User: The target is GreA, a transcription elongation factor from the Patescibacteria group, possibly just one domain of it. The binder is a nanobody.

Target sequence: MSNNDTNKIELTKEGLEELQTELTQLKEQKLVAVIKRVAKAREYGDLSENAEYHSAKEEQEFIETRIEEIELIISRSVVVQNTRSKSNIGIGTTVIVSKKGSKEKKELKVVGEFEADPVLGKISVGSPLGEALVGKKKGDKAVFQAPAGEIEYTIVEIK

Starting nanobody: QVKLEESGGGLVQAGGSLRLSCAASGSTFSLYRMGWFRQAPGKEREFVADISRSGSFTYYADSVKGRFTIYRDNYKNTVYLQMNSLKPEDTAVYYCNANDGLRQEEYWGQGTQVTVSS

This is the structural model for those sequences.
């Protein structure tokens, strides 16, 4: 029985550190502040008609939910080290790609599911593009489906 | 829709203990934050304790910290309030509350009387 492969969340070292920082800020600053805000709102009488009380409770729910989510992610996390293998792509790998028919190059980093940020070029291993990149080598083509149709990248460099 | 039924109230001597229960039906209990409020005669309803959906976060009014403990059993759809070191000023009708702050849903039980004699 192998629980590690089915229940583990792969993170880069940087991803884990970012979550730990967010968790600390949520627990030590934001939760403390919202609890005081809720307690103060209770001082104004009828709670069912108190817009500040309801607003504060909504924020409390967001903060608590995010804390629980981060704690779960961290509890199941394994840090995947970028081995700096230039022969194939995996989690933690930074690659340079070019789109078919274009000379423009893009830098992408393959990351775990909970670290993805397409604006910053962080591509989830579970996404169509991430799945197409994993296991590829310099010179290979990665073909995947996007909303606008099939897209093809050539892997120019593995950093 | 959530229906809440409190039980476990009664008459107890000062220094004694009671455990209140609130059983929920009608919706998925684990979707709601649960709490206890109380109302003494001639006074406004006041907060006593609440507990997050998972049970990971508990909060108490200053007047009951260290004496009261809230906990929940999501398998039994029940929230509890263990009340120790009871004082005459704890005399009130105790109401169970279920709420979801994100959807602004709130449900109340009918209340259970707790009377603490000196």
């Amino acid at each position: 029985m192998s629980n590690n492969d089915t229940n583990k969340i792969e993170l880069t070292k940087e991803g884990l550190e970012e979550l730990q920082t967010e968790l600390t800020q949520l627990k030590e600053q934001k939760l403390v502040a919202v609890i005081k805000r809720v307690a103060k709102a209770r001082e104004y009488g009828d709670l069912s008609e108190n817009a500040e009380y309801h607003s504060a409770k909504e924020e409390q729910e967001f903060i608590e939910t995010r804390i629980e989510e981060i704690e779960l992610i961290i509890s199941r996390s394994v840090v995947v080290q970028n081995t700096r293998s230039k022969s194939n792509i995996g989690i933690g790998t930074t690659v340079i790609v070019s789109k078919k028919g274009s000379k423009e190059k893009k830098e992408l980093k393959v990351v775990g599911e909970f670290e993805a940020d397409p604006v910053l070029g962080k591509i989830s291993v579970g996404s169509p593009l991430g799945e197409a990149l994993v296991g590829k080598k310099k010179g290979d083509k990665a073909v995947f489906q996007a909303p606008a149709g099939e897209i093809e990248y050539t892997i120019v460099e593995i950093k | 829709q959530v229906k809440l039924e409190e039980s476990g109230g009664g008459l107890v001597q000062a220094g004694g203990s009671l455990r209140l229960s609130c059983a929920a039906s009608g919706s998925t209990f684990s979707l709601y934050r649960m709490g206890w409020f109380r109302q003494a005669p001639g006074k406004e309803r006041e907060f006593v304790a609440d507990i997050s959906r998972s049970g990971s976060f508990t909060y108490y009014a200053d007047s009951v910290k260290g004496r009261f403990t809230i906990y929940r059993d999501n398998y039994k759809n029940t929230v509890y309030l263990q009340m120790n070191s009871l004082k005459p000023e704890d005399t009130a009708v105790y109401y169970c509350n279920a709420n979801d702050g994100l959807r602004q849903e709130e449900y109340w039980g009918q209340g259970t009387q707790v009377t603490v004699s000196s």

What is the site like?

Advisor: It is mostly helical and rich in glutamate: Glu58, Glu61, Glu64 and Glu68. It also offers basic Arg42 and Lys57, hydrophobic Leu31, Ile35 and Ile67, aromatic Tyr53, His54 and Phe62, and a loop carrying Leu47 and Ser48. Numbering is sequential along each chain, without an antibody scheme. All structures and binding effects here are computed, and none has been tested experimentally.

User: Starting from this nanobody, what happens with aspartate in place of Phe57 and proline in place of Tyr59?

Advisor: The design is much less likely to bind, by the model. In the starting design, these CDR2 rings cover the target's Leu31, Ile35, Glu64, Ile67 and Glu68, and Tyr59 hydrogen-bonds to Glu64. The variant has no reliable pose. Losing both rings and adding negative charge beside glutamates probably hurts, so the starting design remains the current lead.

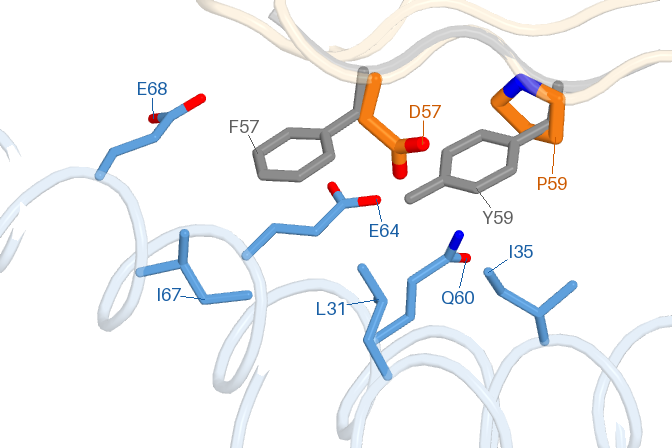
Aspartate in place of Phe57 and proline in place of Tyr59, overlaid on the earlier pose near target Leu31, Ile35 and Glu64, with old side chains gray, new ones orange and target residues blue. These views use one predicted model apiece and draw its polar contacts as dashes; a bond that most other predictions lack is treated as absent in the text.

User: What about glutamate in place of Asp50 and threonine in place of Ser54?

Advisor: The modelled interaction gets much stronger, and this becomes the current lead. Asp50 forms a salt bridge with the target's Lys57, while the longer Glu50 reaches Arg42 too. Thr54 keeps serine's hydrogen bond to target Glu68 and adds packing, plausibly through its methyl group. Nearby, binder Ser56 gains a hydrogen bond to Glu68. Either mutation could supply the benefit.

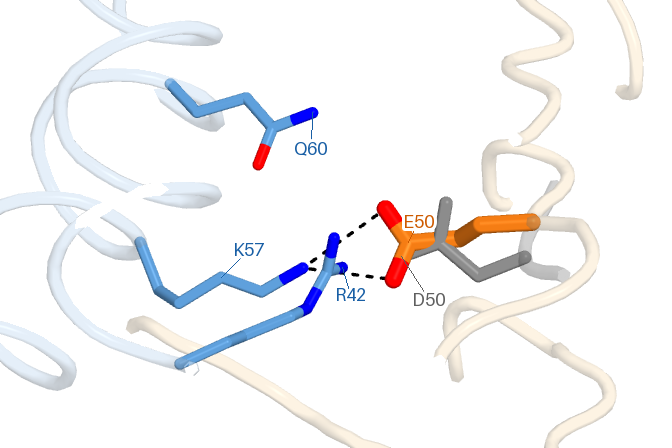
Glutamate in place of Asp50, with target Arg42, Lys57 and Gln60.

User: And alanine in place of Gly101, in CDR3?

Advisor: Predicted binding is essentially unchanged. Glycine only grazes the target, whereas alanine rests against its Lys57 and Glu58. Losses elsewhere may offset that, including binder Glu50's bridge to Arg42 and binder Glu106's hydrogen bond to Tyr53. The current lead keeps glycine.

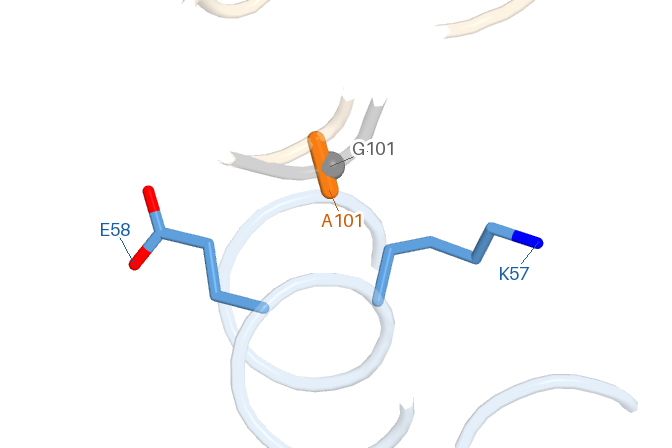
Alanine in place of Gly101, with target Lys57 and Glu58.

User: How about threonine in place of Ser52 and asparagine in place of Gly101?

Advisor: That is a poorer predicted binder, and it is dropped. Asn101 adds hydrogen bonds to the target's His54, while position 52 stays marginal to the interface. However, binder Glu50 loses Arg42 and binder Leu102 loses its packing on Glu61. The new bonds may not repay those losses, though Thr52 could also be responsible.

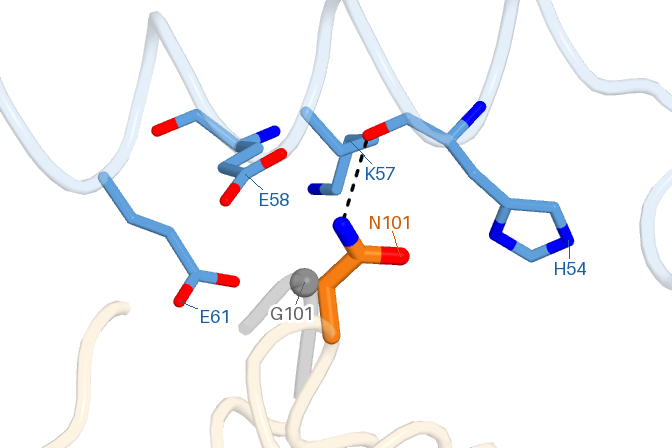
Asparagine in place of Gly101, with target His54, Lys57 and Glu58.

User: Suppose we put tyrosine in place of Phe57, isoleucine in place of Tyr59, threonine in place of Gly101 and arginine in place of Gln104?

Advisor: This is predicted to weaken binding greatly, so the current lead stays. No convincing pose emerges. Isoleucine cannot make Tyr59's hydrogen bond to target Glu64, and Gln104's contact with target His54 is also at risk, but the cause cannot be singled out.

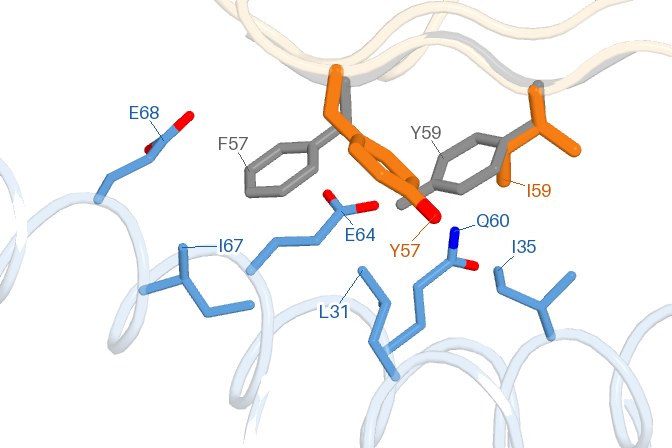
Tyrosine in place of Phe57 and isoleucine in place of Tyr59, overlaid on the earlier pose near target Leu31, Ile35 and Glu64.

User: What does tyrosine in place of Thr54 do, with arginine in place of Phe57?

Advisor: The modelled interaction gets far weaker, and neither is kept. The model cannot place the binder with confidence. Arginine might seem suited to an acidic helix, but Phe57 also covers the target's Leu31 and Ile67, which offer a charge no partner. Tyrosine may also be too bulky to reproduce Thr54's bond to target Glu68.

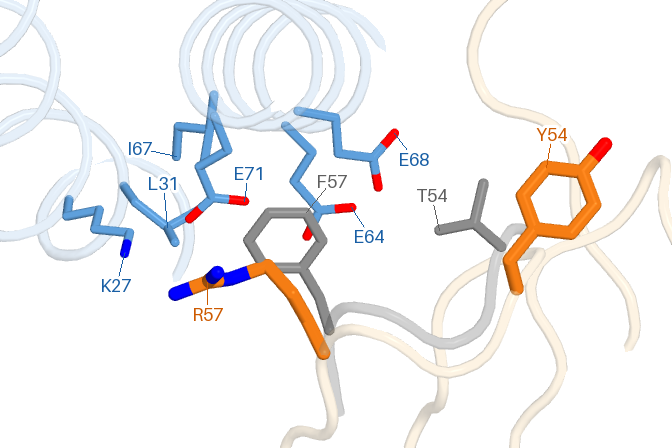
Arginine in place of Phe57 and tyrosine in place of Thr54, with target Leu31, Ile67 and Glu68.

User: And glycine in place of Glu50, tyrosine in place of Thr54, and proline in place of both Tyr59 and Glu106?

Advisor: By the model, this is far less likely to bind, and the current lead holds. The mutations replace side chains that bond to the target's Arg42, Lys57, Glu68, Glu64 and Tyr53, and the prolines may distort the backbone. With no dependable pose, these effects cannot be separated.

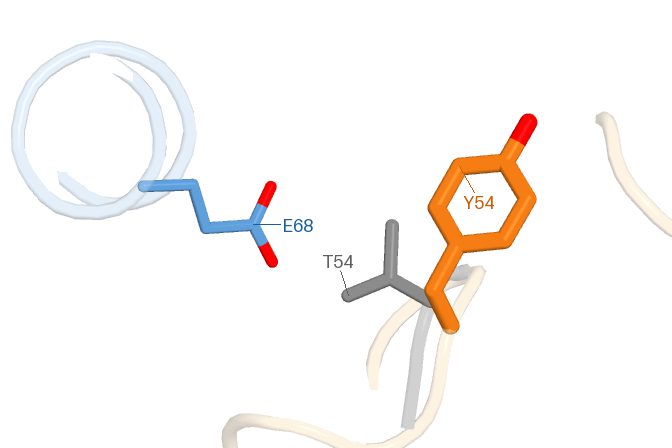
Tyrosine in place of Thr54, overlaid on the earlier pose beside target Glu68.

User: What about valine in place of both Arg53 and Ser56?

Advisor: The pair is predicted to weaken binding and is not adopted. Arg53's salt bridge to target Glu61 disappears, and Val53 makes no lasting contact. Val56 touches target Glu68 but cannot hydrogen-bond as serine does. Binder Arg33 and Leu102 also let go of Glu61, so the loss of support around that glutamate is a plausible cause.

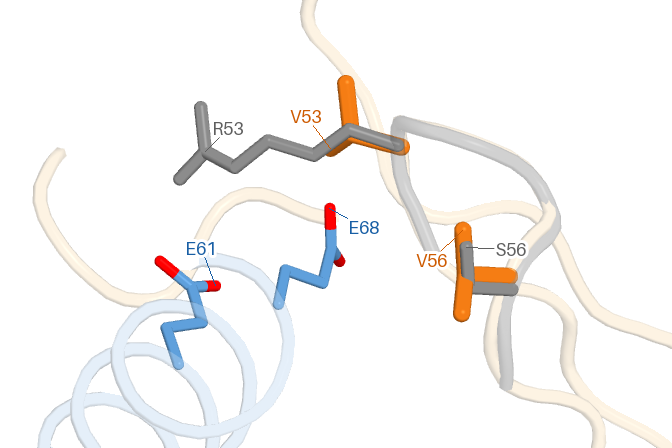
Valine in place of Arg53 and Ser56, with target Glu61 and Glu68.

User: Take leucine in place of Ser56, tryptophan in place of Phe57, phenylalanine in place of Tyr59 and isoleucine in place of Leu102. How does that fare?

Advisor: It is a much poorer predicted binder, leaving the current lead in place. Its pose is too uncertain to read. The mutations remove hydroxyls that bond to the target's Glu68 and Glu64, and tryptophan may crowd the spot Phe57 fills. Leu102's fit against target Glu61 and Phe62 could suffer too.

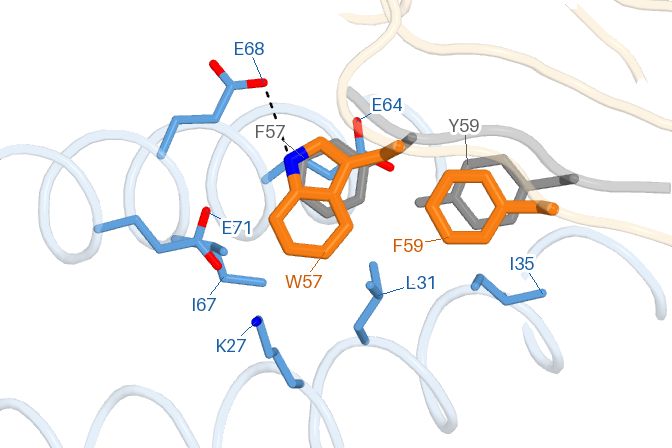
Tryptophan in place of Phe57 and phenylalanine in place of Tyr59, with target Leu31, Ile35, Glu64 and Ile67.

User: What if we use serine in place of Thr54, tyrosine in place of Phe57, glycine in place of Asn99 and phenylalanine in place of Leu102?

Advisor: The modelled interaction gets weaker, so none carries forward. Tyr57 still touches the target's Glu64 and Glu68 but loses Leu31 and Ile67, suggesting that its hydroxyl suits that hydrophobic patch poorly. Ser54 keeps the hydrogen bond to Glu68 without the packing, and binder Ser56 loses its own bond there. Gly99 makes little contact, and Phe102 keeps leucine's partners.

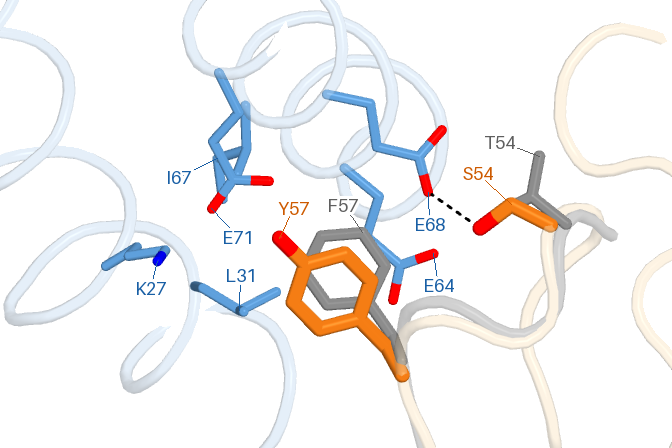
Tyrosine in place of Phe57 and serine in place of Thr54, with target Leu31, Glu64, Ile67 and Glu68.

User: And aspartate in place of Arg33, with proline in place of Ser56?

Advisor: These are predicted to weaken binding sharply and are set aside. Arg33, in CDR1, bridges the target's Glu61 and Glu64 despite lying near its positive Lys57. Aspartate reverses this, pairing with Lys57 but facing two like charges, probably a bad trade. Pro56 also gives up the hydrogen bond to target Glu68.

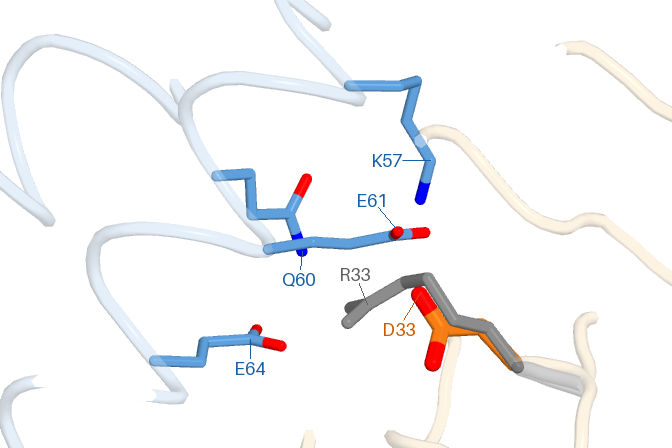
Aspartate in place of Arg33, with target Lys57, Glu61 and Glu64.

User: What about methionine in place of Arg33, on its own?

Advisor: The design is much less likely to bind, by the model, and the current lead keeps arginine. No trustworthy pose remains. Methionine is long and flexible but uncharged, which suggests that the salt bridges to target Glu61 and Glu64 matter far more than any repulsion from Lys57.

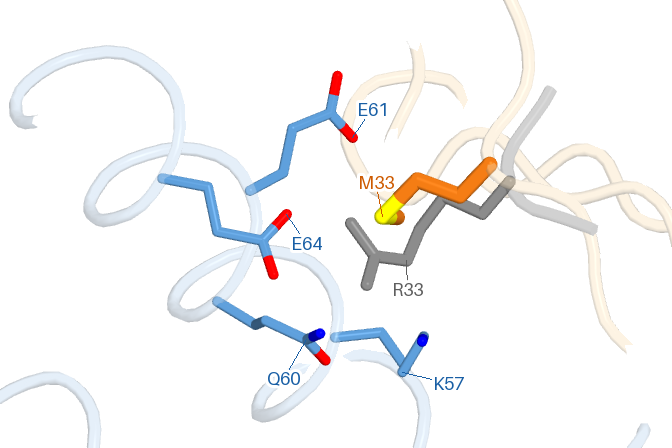
Methionine in place of Arg33, with target Lys57, Glu61 and Glu64.

User: How does proline in place of Gly101 do?

Advisor: It gives a better predicted binder, which becomes the current lead. Proline sits against the target's Lys57, which glycine only brushes. The design loses the same contacts as the alanine variant, including binder Glu50's bridge to Arg42, so contacts alone do not explain the gain. Proline may hold CDR3 in a favorable shape.

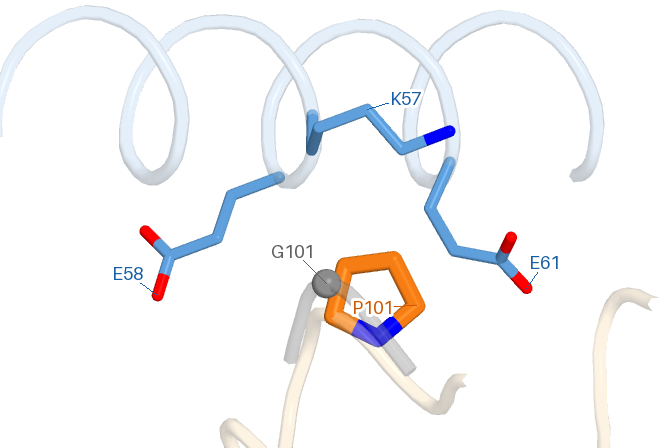
Proline in place of Gly101, with target Lys57, Glu58 and Glu61.

User: Then glycine in place of Ser52 and isoleucine in place of Pro101?

Advisor: The modelled interaction becomes much weaker, and both are discarded. The binder has no well-defined pose. Isoleucine removes proline's backbone constraint and puts a branched side chain by the target's Lys57. Ser52 hardly contacts the target, but glycine there could loosen CDR2.

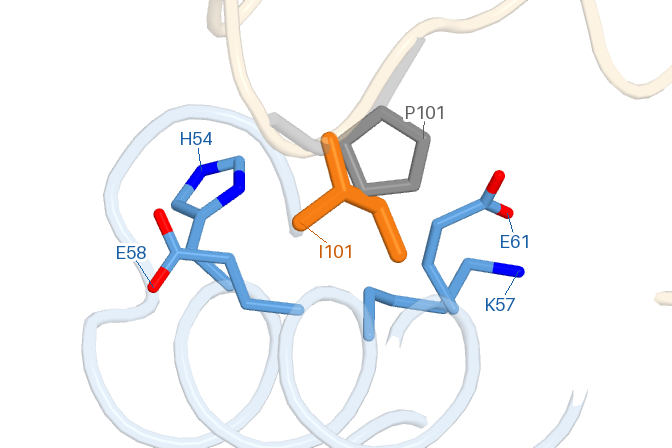
Isoleucine in place of Pro101, overlaid on the earlier pose near target His54, Lys57 and Glu58.

User: What about phenylalanine in place of Arg33 and threonine in place of Ser52?

Advisor: This is a far poorer predicted binder, so the current lead stands. Again the placement is unreliable. Like methionine, phenylalanine cannot form salt bridges with the target's Glu61 and Glu64. That could be enough, although Thr52 may contribute.

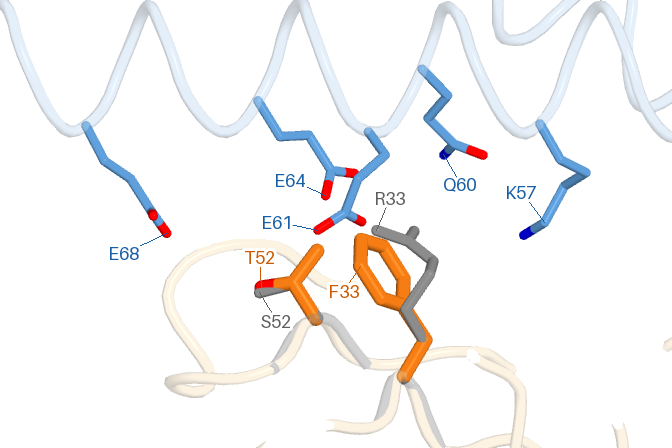
Phenylalanine in place of Arg33 and threonine in place of Ser52, overlaid on the earlier pose near target Glu61, Glu64 and Glu68.

User: And valine in place of Ser56, glutamine in place of Asn99, serine in place of Asp100 and phenylalanine in place of Glu106?

Advisor: The design is more likely to bind, by the model, and takes over as the current lead. Glu106 has no stable contact in the proline design, whereas Phe106 lies against the target's Leu47, Ser48, Tyr53 and His54. Gln99, longer than asparagine, packs and hydrogen-bonds with Tyr53. Val56 trades a hydrogen bond for packing on target Glu68, and position 100 stays out of contact. The newly covered surface plausibly helps, but no mutation is isolated.

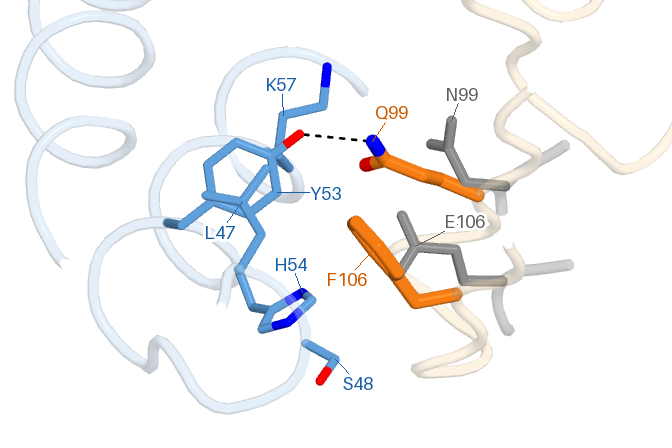
Phenylalanine in place of Glu106 and glutamine in place of Asn99, with target Leu47, Ser48, Tyr53 and His54.

User: What happens with phenylalanine in place of Leu102?

Advisor: The modelled interaction stays about the same, and leucine is retained. Both side chains contact the target's Glu58, Glu61 and Phe62, so the ring finds no new partner. Binder Arg53 loses some packing against Glu61.

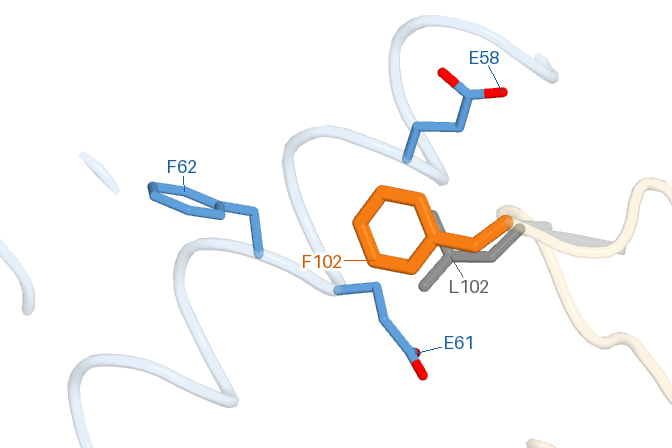
Phenylalanine in place of Leu102, with target Glu58, Glu61 and Phe62.

User: Which design is best overall, and what does this target want?

Advisor: The best carries Glu50, Thr54, Val56, Gln99, Ser100, Pro101 and Phe106. It is a far better predicted binder than the start, with a confidently modelled interface.

Its sequence: QVKLEESGGGLVQAGGSLRLSCAASGSTFSLYRMGWFRQAPGKEREFVAEISRTGVFTYYADSVKGRFTIYRDNYKNTVYLQMNSLKPEDTAVYYCNAQSPLRQEFYWGQGTQVTVSS

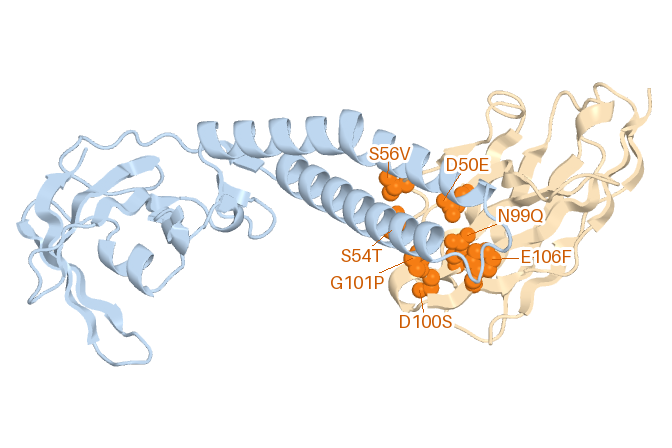
The whole final complex, with the target pale blue, the binder pale orange and side chains that differ from the start as orange spheres.

Advisor: The predictions favor charges matched to their local partners: binder Arg33 for target Glu61 and Glu64, Arg53 for Glu61, and Glu50 for Lys57. In CDR2, they favor Phe57 over the target's Leu31 and Ile67, Tyr59 against Ile35 and bonded to Glu64, and a small hydroxyl-bearing Thr54 at Glu68. Framework Phe37 and Phe47 add packing on target Leu47 and Arg42.

In CDR3, they favor proline at 101, leucine or phenylalanine at 102, and Gln99 with Phe106 around the target's Tyr53. Above all, they argue against removing Arg33's positive charge. Replacing Phe57 or Tyr59 also looks risky, although those positions only ever change alongside other mutations.